Researcher: The target is a type II toxin-antitoxin system VapC family toxin from Acidobacteriota.

Target sequence: MSILLDTHVFIWAIGGENRLSKTARTLLEDPDEIIFLSAASSWEIAIKWSKGALDLPGNPGTFIPEAIAAARISKLSITIRDSCYVADLPFHHKDPFDRLLIAQAQANDLRIFTNDRSFKKYDVDVFWV

Starting nanobody, numbered sequentially: QVQLQESGGGLVQPGGSLRLSCAASGRTLLNYVMGWFRQAPGKGREFVASIRWFDGKTDYTDSVKGRFTISRDNAKNTMYLQMNNLKPEDTATYYCARALSDDDIRRLEGVEHWGQGTQVTVSS

Predicted structure:
Amino acid sequence: MSILLDTHVFIWAIGGENRLSKTARTLLEDPDEIIFLSAASSWEIAIKWSKGALDLPGNPGTFIPEAIAAARISKLSITIRDSCYVADLPFHHKDPFDRLLIAQAQANDLRIFTNDRSFKKYDVDVFWV
Amino acid sequence: QVQLQESGGGLVQPGGSLRLSCAASGRTLLNYVMGWFRQAPGKGREFVASIRWFDGKTDYTDSVKGRFTISRDNAKNTMYLQMNNLKPEDTATYYCARALSDDDIRRLEGVEHWGQGTQVTVSS
């Protein structure tokens, strides 16, 4: 089962914050694991950066594609089908980026890496980082 | 598990140059600090240089500043140490090292992963 990163897990991994468990670090370093970053996450990052709420080495339009390529992370685009799939989710929390990640994980049979308890309320496979 | 493999050591005359390489296995998603240590015969292992993987921030021990340059190639998952103007006192086994933080990489006990070492001998 391939991995879908929560936005914060991606930021922690590349930002040098060592909040990830040893087990999570081992899985993320395994070259046989297929790891996705959703366009939902890059969108959320771009918003936070533009507001000054997130510090990056540079513009996310340059930085994120370079980070993805260096780490060999797969891109996950958002389709119209993905976005509409959100309508079928129970309303356990309000974050539209998280809800889109959940919809994508269901549609693509992905395991979400997160430390957010809200994700456990949904019918998705969650790896607690 | 990550494995670190050094190469590029050898015999060189004083004033010469060598370039050491350290290839890391696996995916380098995490922003570790990589570095070089060295151990001269009969001495303890000491810090030489380090580089923060993501942003490339470097640090050097005083005796190598201006002569050694650490760098990395994220795509090849490889770190380099360019050693110029080599002196007999640079003779040592050089070890690749990886740690979680800038503070940890400076201490032997802070290093999480070691390479096997590569010999550098500077002699006339």

Modeller: Every structure and binding effect here is a prediction from modelled interfaces, not a measurement.

Researcher: What do L30→T and N31→R do in the binder's CDR1?

Modeller: They come out behind the starting design in the prediction. L30 lay against target A13, R25 and E29, while N31 hydrogen-bonded to the backbone of target A13 and I14. The variant has no reliable placement, so its contacts cannot explain the result.

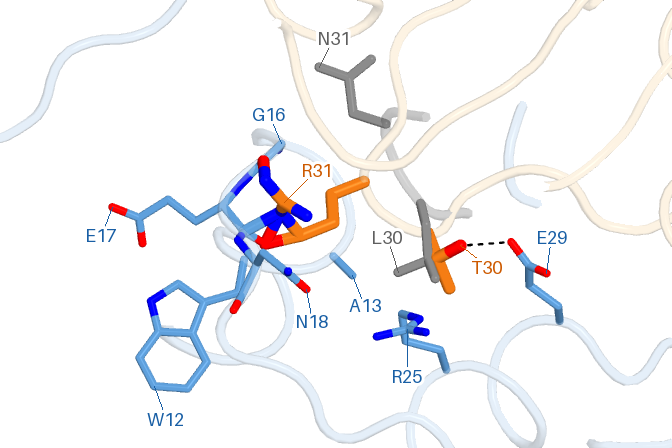
L30→T and N31→R near target A13, R25 and E29, with old side chains gray, new ones orange and target residues blue. In every panel, a dashed line is a polar contact in that particular model; only those that persist from model to model count as bonds in the text.

Researcher: And R27→Q with N31→S, also in CDR1?

Modeller: These are predicted to impair binding. Binder R27 hydrogen-bonded to the target backbone at L28, D30, E33 and A71. Glutamine may lack the reach and hydrogen-bond donors to replace it, but the new arrangement is uncertain and serine could contribute.

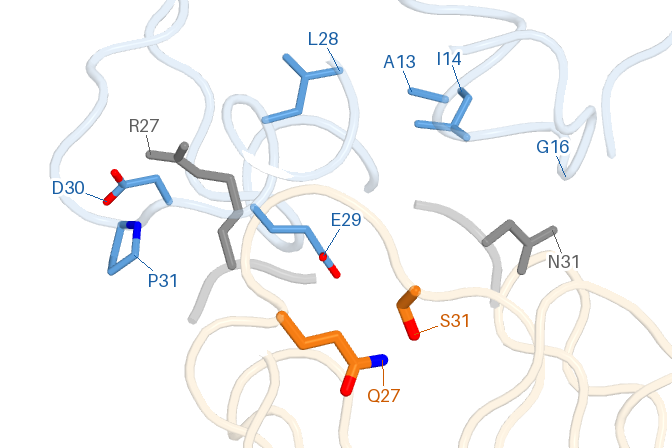
R27→Q and N31→S, overlaid on the earlier pose, near target A13, L28 and E29.

Researcher: What about Y32→P in CDR1 and R52→I in CDR2?

Modeller: The prediction puts them behind, without a trustworthy pose. Binder Y32 rested on target E29, and R52 only grazed target G16. Proline might cost that packing or distort the loop.

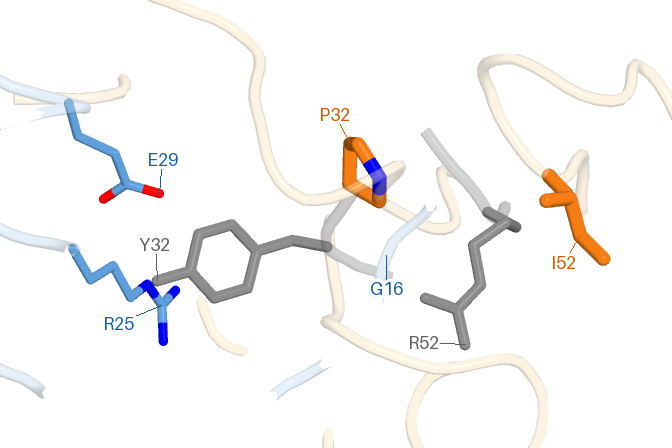
Y32→P and R52→I near target G16, R25 and E29.

Researcher: How do M34→T in CDR1 and L100→P in CDR3 fare?

Modeller: They come out far ahead in the prediction and are carried forward as the incumbent. Neither residue at 34 holds a steady target contact. Binder P100 keeps leucine's contact with target R25 but loses those with N18. The pose shifts: binder L29 now meets target R25, and R27 exchanges a backbone partner, target A71, for R72. Proline may stiffen CDR3 helpfully, though neither mutation can be credited alone.

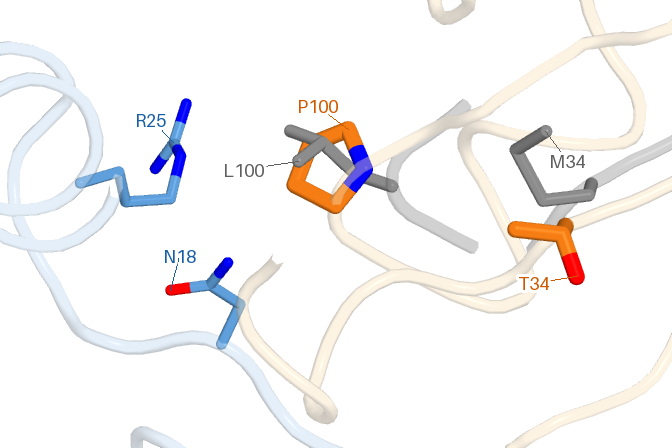
M34→T and L100→P with target N18 and R25.

Researcher: What happens with N31→A in CDR1 and F54→W in CDR2?

Modeller: They are predicted to improve binding greatly, and both join the incumbent. Binder A31 gives up asparagine's hydrogen bonds to target W12 and N18 but keeps the packing and backbone bond with A13. W54 retains phenylalanine's contacts with target I14, G15, G16, L56, P57 and F63, and also reaches I11. Neighbouring binder W53 gains target I14. The larger ring plausibly fills this nonpolar patch better, although alanine may help too.

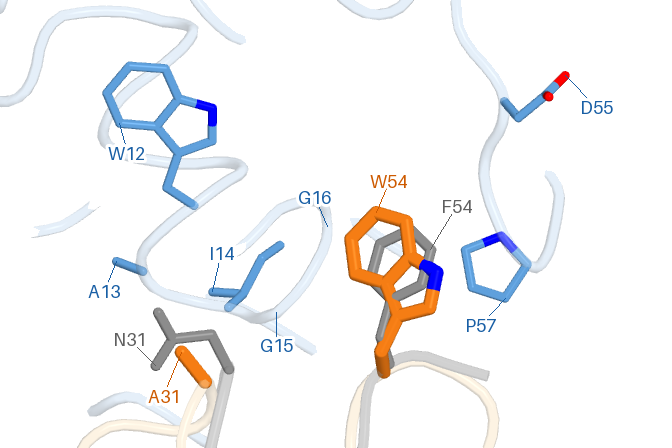
N31→A and F54→W near target A13, I14, G15 and P57.

Researcher: And L29→F with Y32→H in CDR1?

Modeller: This variant falls far behind the incumbent in the prediction. Binder L29 nestled among target A13, R25, L28 and E29, while Y32 hydrogen-bonded to target R25. Phenylalanine may fit poorly, or histidine fall short, but no dependable pose emerges to tell.

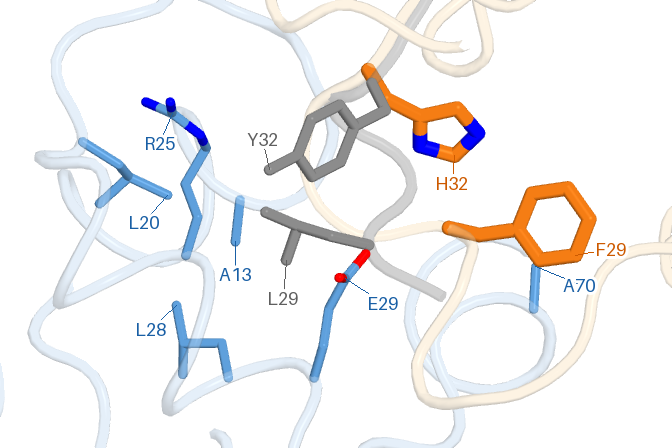
L29→F and Y32→H, overlaid on the earlier pose, near target R25, L28 and E29.

Researcher: What of T28→K in CDR1 and P100→H in CDR3?

Modeller: Predicted binding is much impaired, and the placement is unresolved. Binder T28 only brushed target E29, while P100 sat against target R25. Losing proline's rigidity is one possible cause.

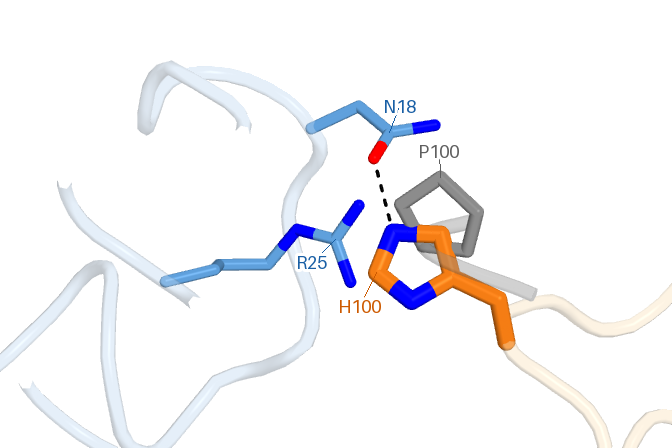
P100→H near target N18 and R25.

Researcher: How about T28→N with S101→Y in CDR3?

Modeller: They come out far behind in the prediction. Binder N28, like threonine, hardly reaches target E29. Serine only skimmed target N18, whereas Y101 makes a backbone hydrogen bond to it and leans on E17. These added contacts leave the drop unexplained.

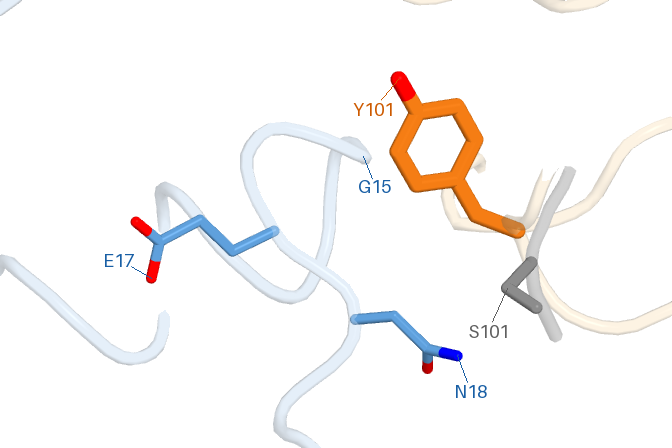
S101→Y near target G15, E17 and N18.

Researcher: What do R27→D and L29→I do in CDR1?

Modeller: They are predicted to impair binding severely, with no credible pose. Binder R27 lay along target E29 and I35 and bonded to the backbone of E33 and R72. Aspartate cannot donate those bonds and may be repelled by this acidic stretch. Isoleucine's earlier branching could also disturb leucine's fit against target L28.

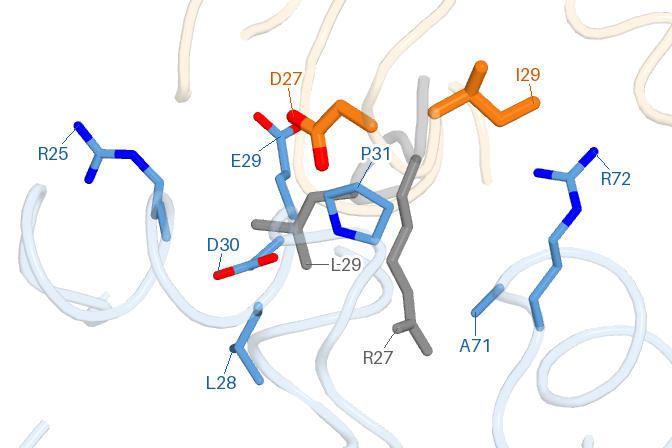
R27→D and L29→I, overlaid on the earlier pose, near target L28, E29 and R72.

Researcher: And R27→H with W53→L in CDR2?

Modeller: The prediction leaves them far behind. Binder W53 covered target I14, F63, A67 and A70. Both replacements shorten a side chain that held the target, which may matter, though their new positions are uncertain.

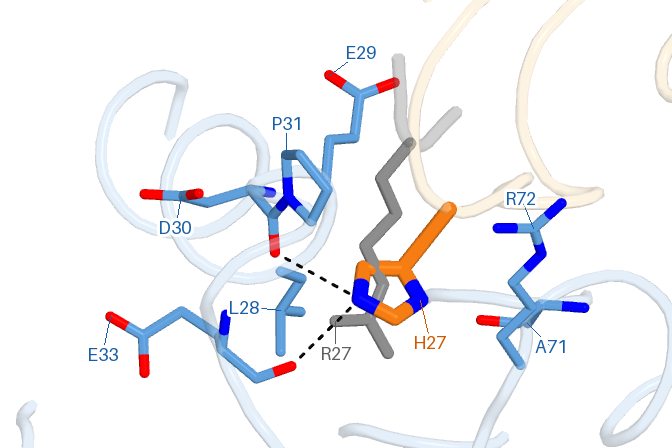
R27→H near target E29, E33 and R72.

Researcher: What about Y32→E in CDR1 and W54→M in CDR2?

Modeller: A large impairment of binding is predicted, without a settled pose. Binder Y32 lay against target R25 and E29, and W54 spanned the patch around target I14 and P57. Both rings are lost, and glutamate might also repel target E29.

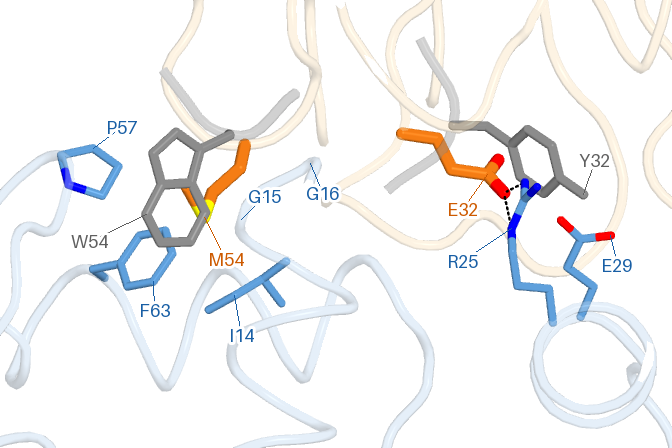
Y32→E and W54→M near target I14, R25, E29 and P57.

Researcher: How do L29→T and L30→F fare in CDR1?

Modeller: They come out far behind in the prediction. Binder T29 adds a hydrogen bond to target E29 but loses leucine's packing with A13 and R25. F30 touches target I14, A70 and A71, just as leucine does in the incumbent. Binder Y32 also slips off target E29. The polar bond probably cannot repay the lost packing, though phenylalanine may share the cost.

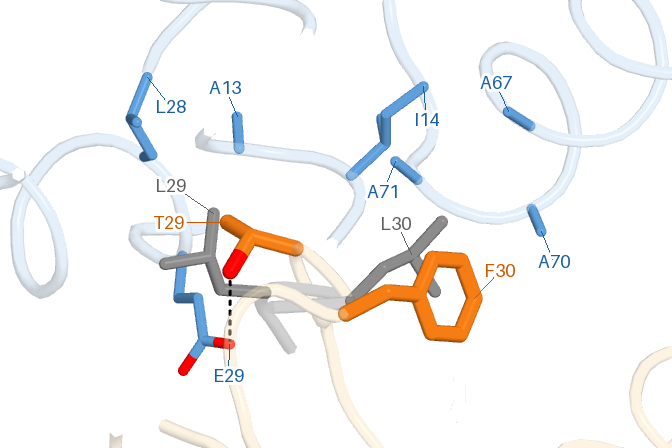
L29→T and L30→F near target A13, I14, E29 and A70.

Researcher: And L30→W in CDR1 with W53→L in CDR2?

Modeller: The pair is predicted to impair binding heavily. Binder W30 leaves target A71 and takes up F63 and A67, formerly covered by W53, while L53 makes no lasting contact. Binder W54 also loses target I11, and P100 loses target R25. One tryptophan apparently cannot replace leucine and tryptophan together.

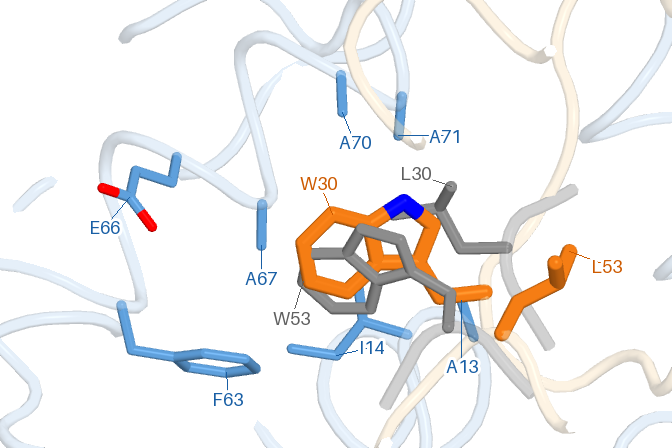
L30→W and W53→L near target I14, F63, A67 and A70.

Researcher: What happens with T28→S in CDR1 and R98→Q in CDR3?

Modeller: This variant comes out behind in the prediction. Binder S28 loses only a glancing contact with target E29, but neutral Q98 loses arginine's salt bridge to it. Binder H113 gains a hydrogen bond there, while Y32 loses its bond to target R25. The missing charge pair seems the likelier cause.

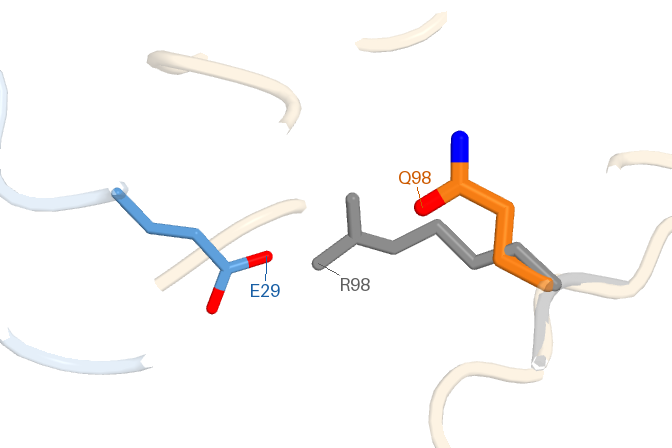
R98→Q near target E29.

Researcher: What about W54→Y and D55→M in the binder's CDR2?

Modeller: They are predicted to impair binding sharply. Binder Y54 keeps target I14 but moves toward A67, A70 and A71, abandoning the rest of tryptophan's patch. M55 extends aspartate's contact with target P57 to I14 and L56, which seems too little to compensate.

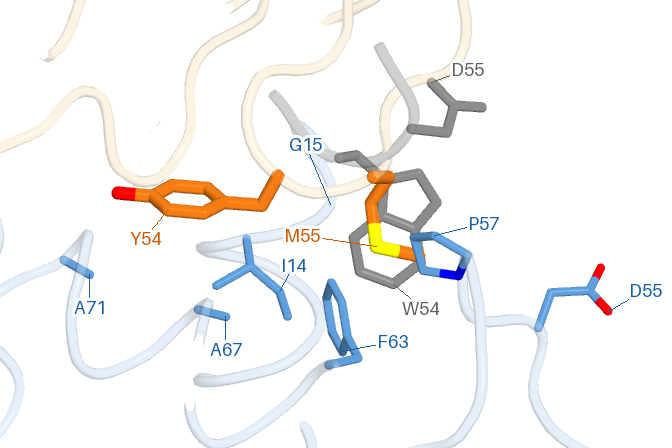
W54→Y and D55→M near target I14, P57, F63 and A67.

Researcher: Which design is best overall?

Modeller: The incumbent carrying N31→A, M34→T, F54→W and L100→P. It comes out far ahead of the start in the prediction, with a confidently modelled interface.

Final sequence: QVQLQESGGGLVQPGGSLRLSCAASGRTLLAYVTGWFRQAPGKGREFVASIRWWDGKTDYTDSVKGRFTISRDNAKNTMYLQMNNLKPEDTATYYCARAPSDDDIRRLEGVEHWGQGTQVTVSS

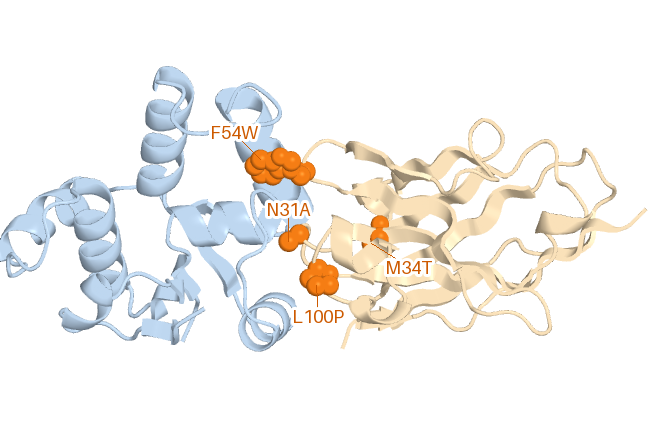
The final complex, with the target pale blue, the binder pale orange and side chains differing from the start as orange spheres.

Researcher: What does this target want from a binder?

Modeller: The predictions favor broad nonpolar cover around target I14 and F63, supplied by binder W53, W54 and L30, with leucine at 29 and compact A31 against target A13. They also favor complementary charges: binder R98 with target E29, and binder E112 with target R25, though E112 is never varied. Long, positive binder R27 reaches the target backbone at E33 and R72, while binder Y32 and P100 rest against target R25.

Because the mutations come in pairs, individual preferences remain inferences. The predictions disfavor shrinking either CDR2 tryptophan, replacing the CDR1 leucines or Y32, and giving up the arginines at binder positions 27 and 98.